The target is a PIN domain nuclease from Verrucomicrobiota, or possibly one domain of it, and the binder is a nanobody.

Target sequence: MAPLIDTHVWIWWLSRLPRLSPKIISLLDEMPDRPFLSVASLWELSLLVEIGRVQLMPNAAAWLEQAIHPETVRLAQITRAVAVELFTFPKKFRRDPADRIIVATARALDLPLLTYDQGIRKSGLVKIWKPE

Starting nanobody: QVQLQESGGGLVQAGGSLRLSCAASGRTYGLRTTGWFRQAPGKEREFVAAVYLFSGSTYNADSVKGRFTISRDNAKNTVSLQMNSLKPEDTAVYYCAAKRGLNSPGTDYDYWGQGTQVTVSS

The predicted pose of the binder on its target:
Amino acid sequence: MAPLIDTHVWIWWLSRLPRLSPKIISLLDEMPDRPFLSVASLWELSLLVEIGRVQLMPNAAAWLEQAIHPETVRLAQITRAVAVELFTFPKKFRRDPADRIIVATARALDLPLLTYDQGIRKSGLVKIWKPE
Amino acid sequence: QVQLQESGGGLVQAGGSLRLSCAASGRTYGLRTTGWFRQAPGKEREFVAAVYLFSGSTYNADSVKGRFTISRDNAKNTVSLQMNSLKPEDTAVYYCAAKRGLNSPGTDYDYWGQGTQVTVSS
């Protein structure tokens, strides 16, 4: 089953950063269903570029056009179901808006999430994607 | 699973022009970058130019900047390298390469053609 990927996995995958193993990169590259990506990740990318945390070749706009192309990812919108899911988190789940929307999207679509964020992985709020 | 075939190489006089083409076939779905590399006898393979296949953005090595132009035709699934103002130093086997990554244009290419010879005589 194709995962929902979080913002950092999306960047690491396409930019070939070593935070992802070659095995995971190959699985994402060859995945016929393509991974899902929340539109919240697009907003989060804009912030990361603005504050200098990420630099994208040759520039952010050109990189983004490649990175959101239908052959790359399936974009997931912030639907009514996603919005409802945002109200179901326990108070102890303290995350920034992008993380909350991404987890809510995975829950609303019943998708496993590919993330390396330990707080999200340990939360029990979302299925964690495992390669098979 | 992706096959790349170069064409357009040959012998040309210094100052002349050539146009190389790279045709991709097989499982081309998800290819995002195509580039050209060259290797002269006794030297290491070096990056020449690359194009992002969906945006059309390009990147050239300094040694060929202003003389070579890479372009794409997604309808024909081809990428071309227009080489102008050729010099004897441009003599090399030219390789087409493709990848699914968006990282540095000179690294981590997944698929390679067999190469086409370009010889620039003085």

The site includes the target's helical residues Leu14, Ser15, Asp29, Glu30, Ala62, Trp63 and Glu65 to Ala67, and its loop residues Arg16, Arg34, Met57 to Asn59 and His69 to Thr72. Numbering is sequential along each chain, not by an antibody scheme. However believable they look, all structures and binding effects here are computed, not measured. Each mutant is built from the parent, the best design so far.

Problem: Would Y52V with R100W be an upgrade for binding?

Solution: No, a large predicted downgrade. In the parent, CDR2's Tyr52 hydrogen-bonds to the target's Met57 backbone and lies against Met57, Pro58 and Gln66, while CDR3's Arg100 touches target Asp29. The mutant cannot be placed reliably, and either change could be responsible.

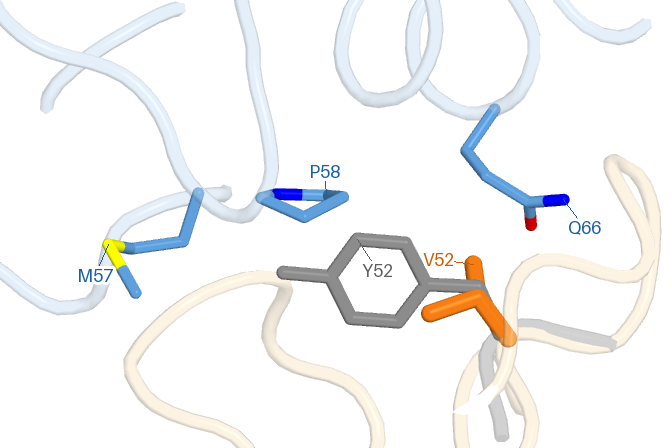
Y52V near target Met57, Pro58 and Gln66, with the old side chain gray, the new one orange and target residues blue. Here and below, any dashes link polar atoms that lie close in one sampled model; the text goes by what most predictions agree on, which may be fewer bonds.

Problem: Should we worry that R32S, Y52H and G101W might harm binding?

Solution: Yes, binding is predicted to worsen greatly. CDR1's Arg32 normally contacts target Leu14 and hydrogen-bonds to Thr72, which serine may be too short to reach. Tryptophan may also crowd CDR3, where Gly101 only grazes target Leu14 and Arg16. No dependable complex emerges to test these ideas.

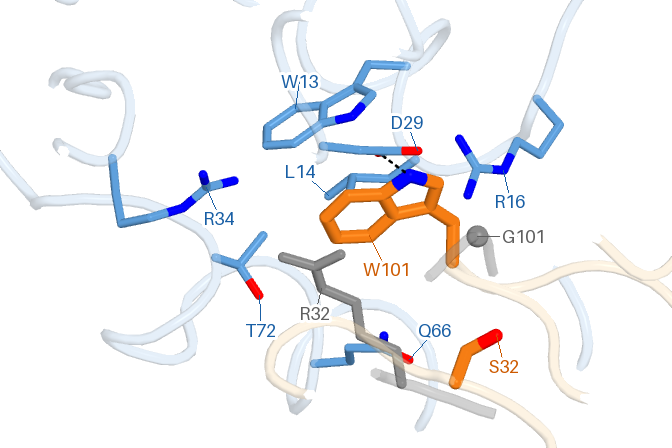
G101W and R32S near target Leu14, Arg16, Gln66 and Thr72.

Problem: Would G30K strengthen the binder's grip?

Solution: No, the predicted grip weakens. Gly30 in CDR1 makes a backbone hydrogen bond to target Glu71, whereas lysine bonds to the backbone of target Asp29 and Met31. Binder Arg100 gains salt bridges to Asp29 and Glu30 but nears the like-charged Arg16. Binder Tyr29 loses Arg34 and Phe54 loses Glu71, so the side chain seems to shift the fit.

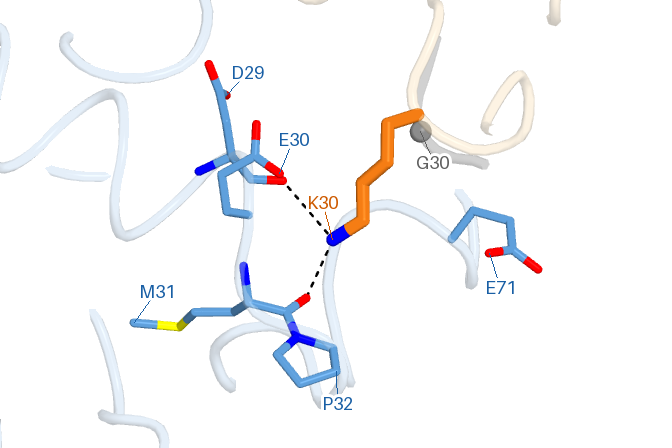
G30K near target Asp29, Met31 and Glu71.

Problem: Would a mutant with R32N, R100N and L102Y outcompete the parent?

Solution: No, it is predicted to lose badly, with no settled binding position. CDR3's Leu102 nestles among target Leu14, Trp63, Gln66 and Ala67, where tyrosine may be too bulky. Two arginines disappear as well, so the cause is unresolved.

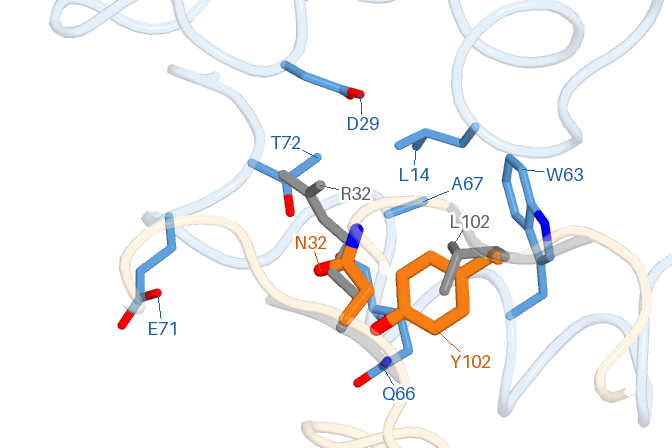
L102Y and R32N laid onto the parent's pose, near target Leu14, Trp63, Gln66 and Thr72.

Problem: Is binding worse or better with Y29V, R32A and G101A?

Solution: Much worse, by prediction. CDR1's Tyr29 lies against target Arg34 and Glu71 and hydrogen-bonds to Arg34. Valine and alanine shorten two contacting side chains while Gly101 loses flexibility, but the modelled complex is too uncertain to show which matters.

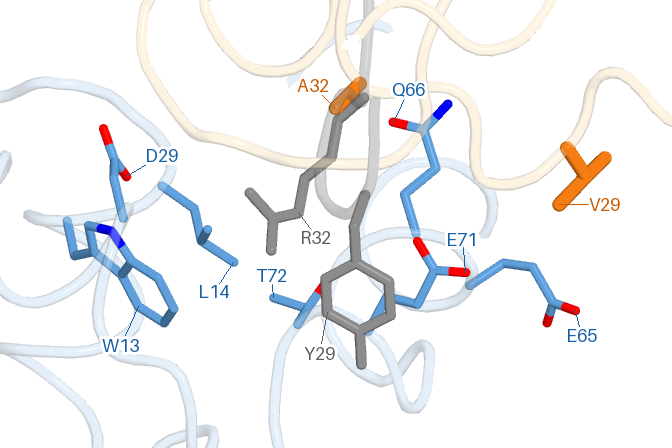
R32A and Y29V near target Leu14, Gln66, Glu71 and Thr72.

Problem: If built, would a mutant with Y29W, R100K and G101K beat the parent?

Solution: Probably not; it is expected to fall far short. Lysine keeps position 100 positive near target Asp29, but Tyr29 loses its hydroxyl and Gly101 gains a long, charged side chain. No trustworthy arrangement is found.

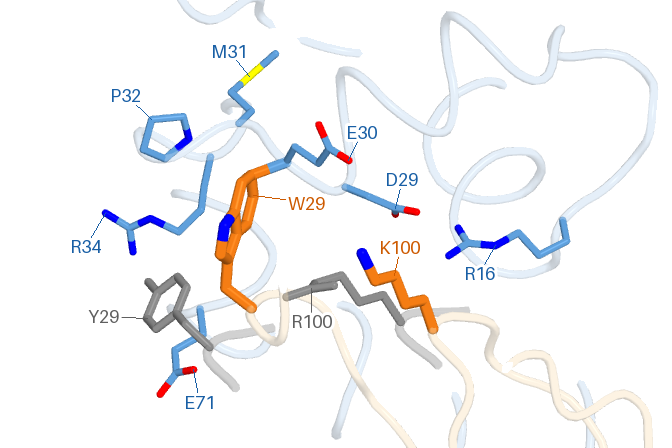
Y29W and R100K near target Asp29, Glu30, Arg34 and Glu71.

Problem: Suppose F54H, S55A and R100K are swapped in. Is that an upgrade?

Solution: Yes, a predicted upgrade, and this becomes the parent. In CDR2, His54 gives up phenylalanine's contact with target Glu71 but adds a hydrogen bond to His69. Ala55 rests against target Glu65 and Gln66, and both positions keep their backbone bonds to Gln66. Lys100 still touches target Asp29 and adds a salt bridge to Glu30. The new polar pairings may explain the gain, though no single change can be credited.

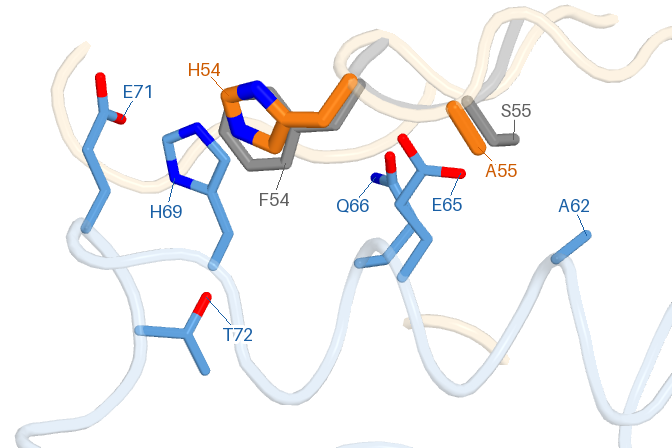
F54H and S55A near target Glu65, Gln66, His69 and Glu71.

Problem: Is R32L a cause for concern?

Solution: No, it should enhance predicted binding, and it is carried forward. Leucine gives up arginine's contacts with target Leu14 and Thr72, keeps the backbone bond to Gln66 and now leans on that residue. Binder Tyr111 gains a hydrogen bond to Glu30, although Asp110 nears the like-charged Asp29. A medium-sized hydrophobic side chain apparently suits this spot better than a long, charged one.

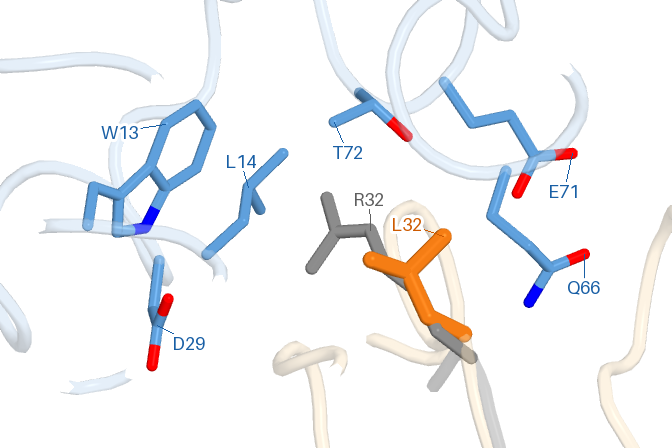
R32L near target Leu14, Gln66 and Thr72.

Problem: Would D110A tighten the hold on the target?

Solution: No, predicted binding stays about level, and the parent stands. Alanine in CDR3 removes both a salt bridge to target Arg16 and a repulsion from Asp29, which plausibly cancel.

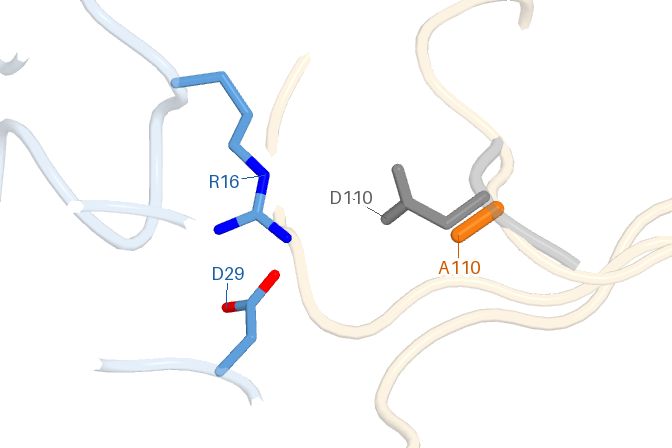
D110A near target Arg16 and Asp29.

Problem: Would G30F, Y59R and L102F together outcompete the parent?

Solution: No, the model has them losing heavily, with no convincing placement. Phenylalanine enlarges both Gly30, beside target Glu71, and the enclosed Leu102, while arginine replaces CDR2's Tyr59 against target Pro58. Crowding is possible but unproven.

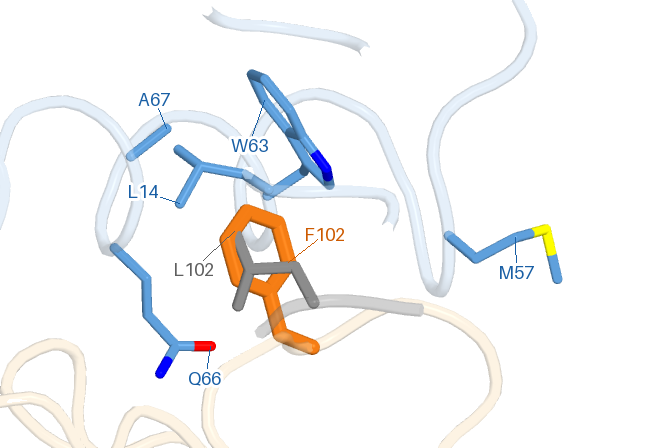
L102F near target Leu14, Trp63, Gln66 and Ala67.

Problem: How does binding to the target fare with K100D?

Solution: Far worse in the prediction, which no longer settles on a binding position. Lys100 touches target Asp29 and pairs with Glu30. Aspartate would remove that salt bridge and face two acids with a third, so repulsion is the likely cause.

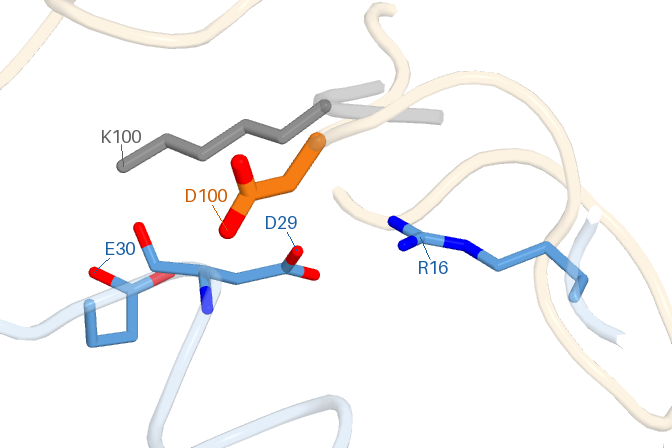
K100D laid onto the parent's pose, near target Arg16, Asp29 and Glu30.

Problem: Assuming Y52L with S57D were built, would it beat the parent?

Solution: Most likely yes, by prediction, and it becomes the parent. Leu52 drops tyrosine's contacts with target Met57 and Ala62 but keeps Pro58 and Gln66. Nearby in CDR2, Asp57 settles against Pro58, which serine only brushed, and binder Tyr29 recovers its hydrogen bond to Arg34. The fit around Pro58 may be snugger, and the bond to Met57 appears dispensable.

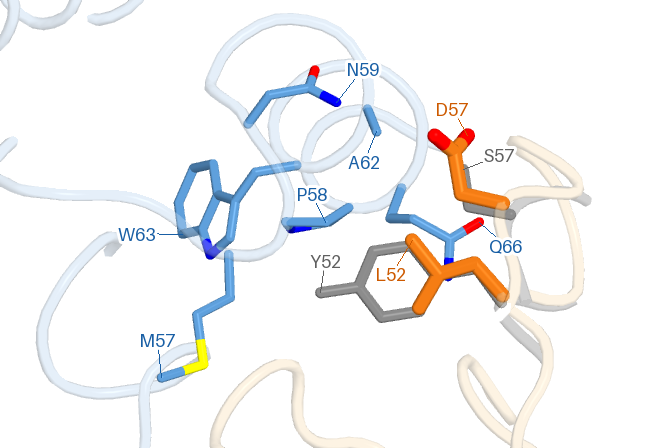
Y52L and S57D near target Met57, Pro58, Ala62 and Gln66.

Problem: Would swapping in L53V, G101P and D108E be an upgrade?

Solution: No, a steep predicted downgrade, without a credible complex. Binder Leu53, Gly101 and Asp108 hardly touch the target, so lost contacts explain little. Proline might distort CDR3 just ahead of Leu102, though it is not tested alone.

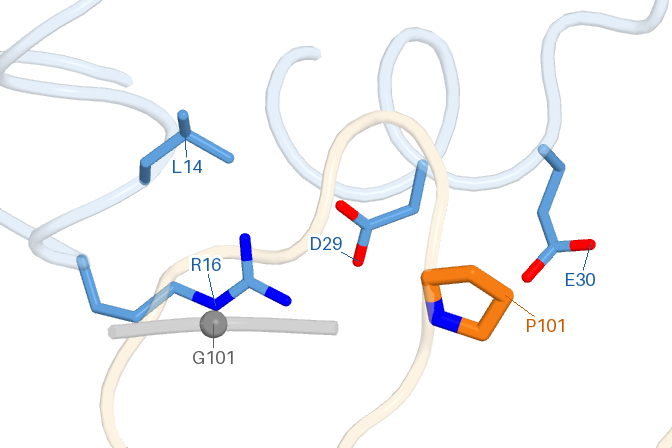
G101P laid onto the parent's pose, near target Leu14 and Arg16.

Problem: Should we fear that Y29R spoils binding?

Solution: No, it seems to leave predicted binding alone, and Tyr29 stays. Arginine trades the hydrogen bond to target Arg34 for a like-charge encounter, yet still lies against Arg34 and Glu71. That packing may matter more than the bond.

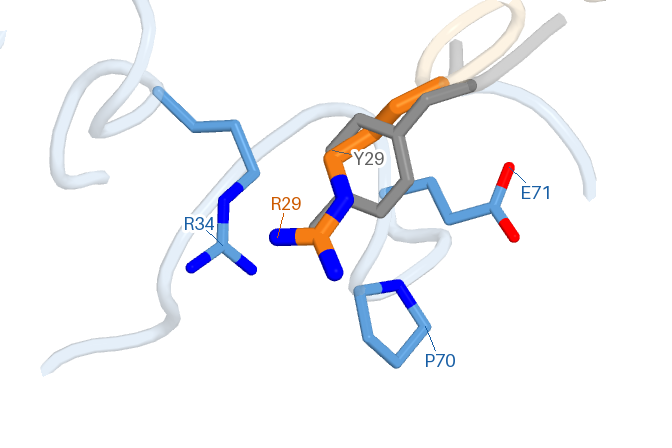
Y29R near target Arg34 and Glu71.

Problem: Would T28I with Y59P strengthen the grip?

Solution: No, the modelled grip weakens sharply. Neither new residue makes a lasting contact, whereas CDR1's Thr28 skimmed target Glu71 and Tyr59 rested on Pro58. Binder Tyr29 and Lys100 lose hydrogen bonds to Arg34 and the Asp29 backbone, although Asp110 gains a salt bridge to Arg16. Proline may disturb the strand at the end of CDR2.

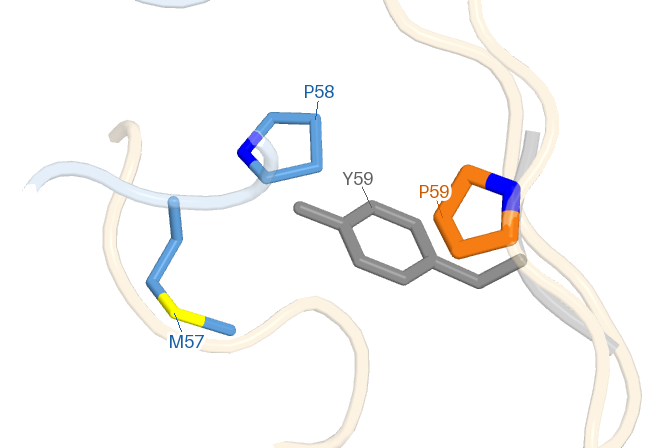
Y59P near target Met57 and Pro58.

Problem: Would the T33V mutant outcompete the parent?

Solution: Plausibly not; they are evenly matched in the model, so the parent is kept. Threonine and valine are similar in shape, and neither holds a contact with the target from this CDR1 position.

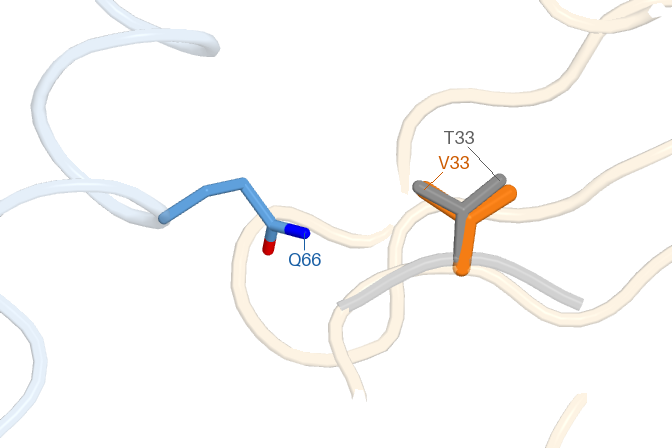
T33V near target Gln66.

Problem: Is binding worse or better with D57W?

Solution: Neither; it is predicted to be about unchanged, and Asp57 stays. Tryptophan also rests on target Pro58, suggesting that no negative charge is needed here. Binder Tyr29 and Lys100 lose their hydrogen bonds to Arg34 and the Asp29 backbone at little apparent net cost.

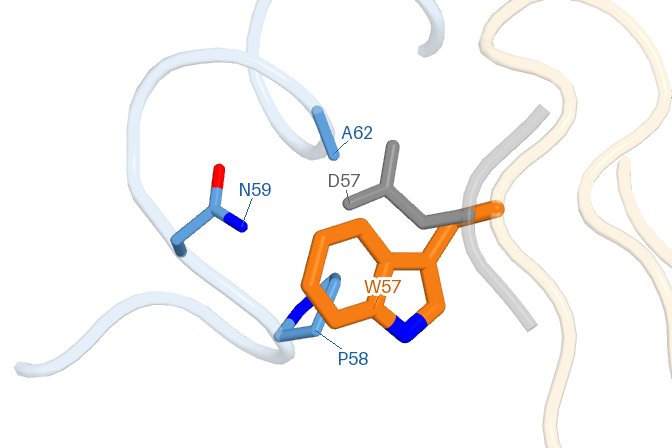
D57W near target Pro58, Asn59 and Ala62.

The best design carries R32L, Y52L, F54H, S55A, S57D and R100K. It has a confidently modelled interface and is predicted to bind far better than the start.

Final sequence: QVQLQESGGGLVQAGGSLRLSCAASGRTYGLLTTGWFRQAPGKEREFVAAVLLHAGDTYNADSVKGRFTISRDNAKNTVSLQMNSLKPEDTAVYYCAAKKGLNSPGTDYDYWGQGTQVTVSS

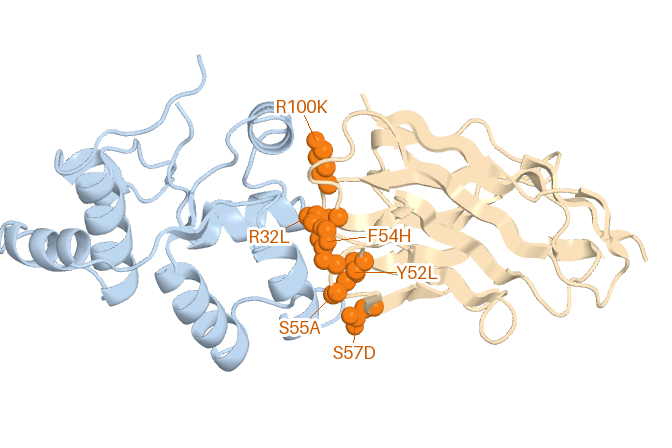
The final complex, with the target pale blue, the binder pale orange and side chains that differ from the start as orange spheres.

The predictions favor a binder gathered around target Gln66, with backbone hydrogen bonds from binder positions 32, 54 and 55 and leucines at 32, 52 and 102. Leu102 also bonds backbone to backbone with target Leu14 and touches Trp63 and Ala67. Histidine at 54 beside target His69 and alanine at 55 are favored as part of a group with Lys100, whose positive charge suits target Asp29 and Glu30. Gly30 bonds to target Glu71, and Tyr59 rests on Pro58. Binder positions 29, 33, 57 and 110 each tolerate the one change tried there in isolation.

The predictions argue most directly against an acid at binder position 100 and lysine at 30. Replacing Gly101 or Tyr59, putting an aromatic at 102, or shrinking 32 to serine, asparagine or alanine also looks risky, though each is seen only alongside other changes.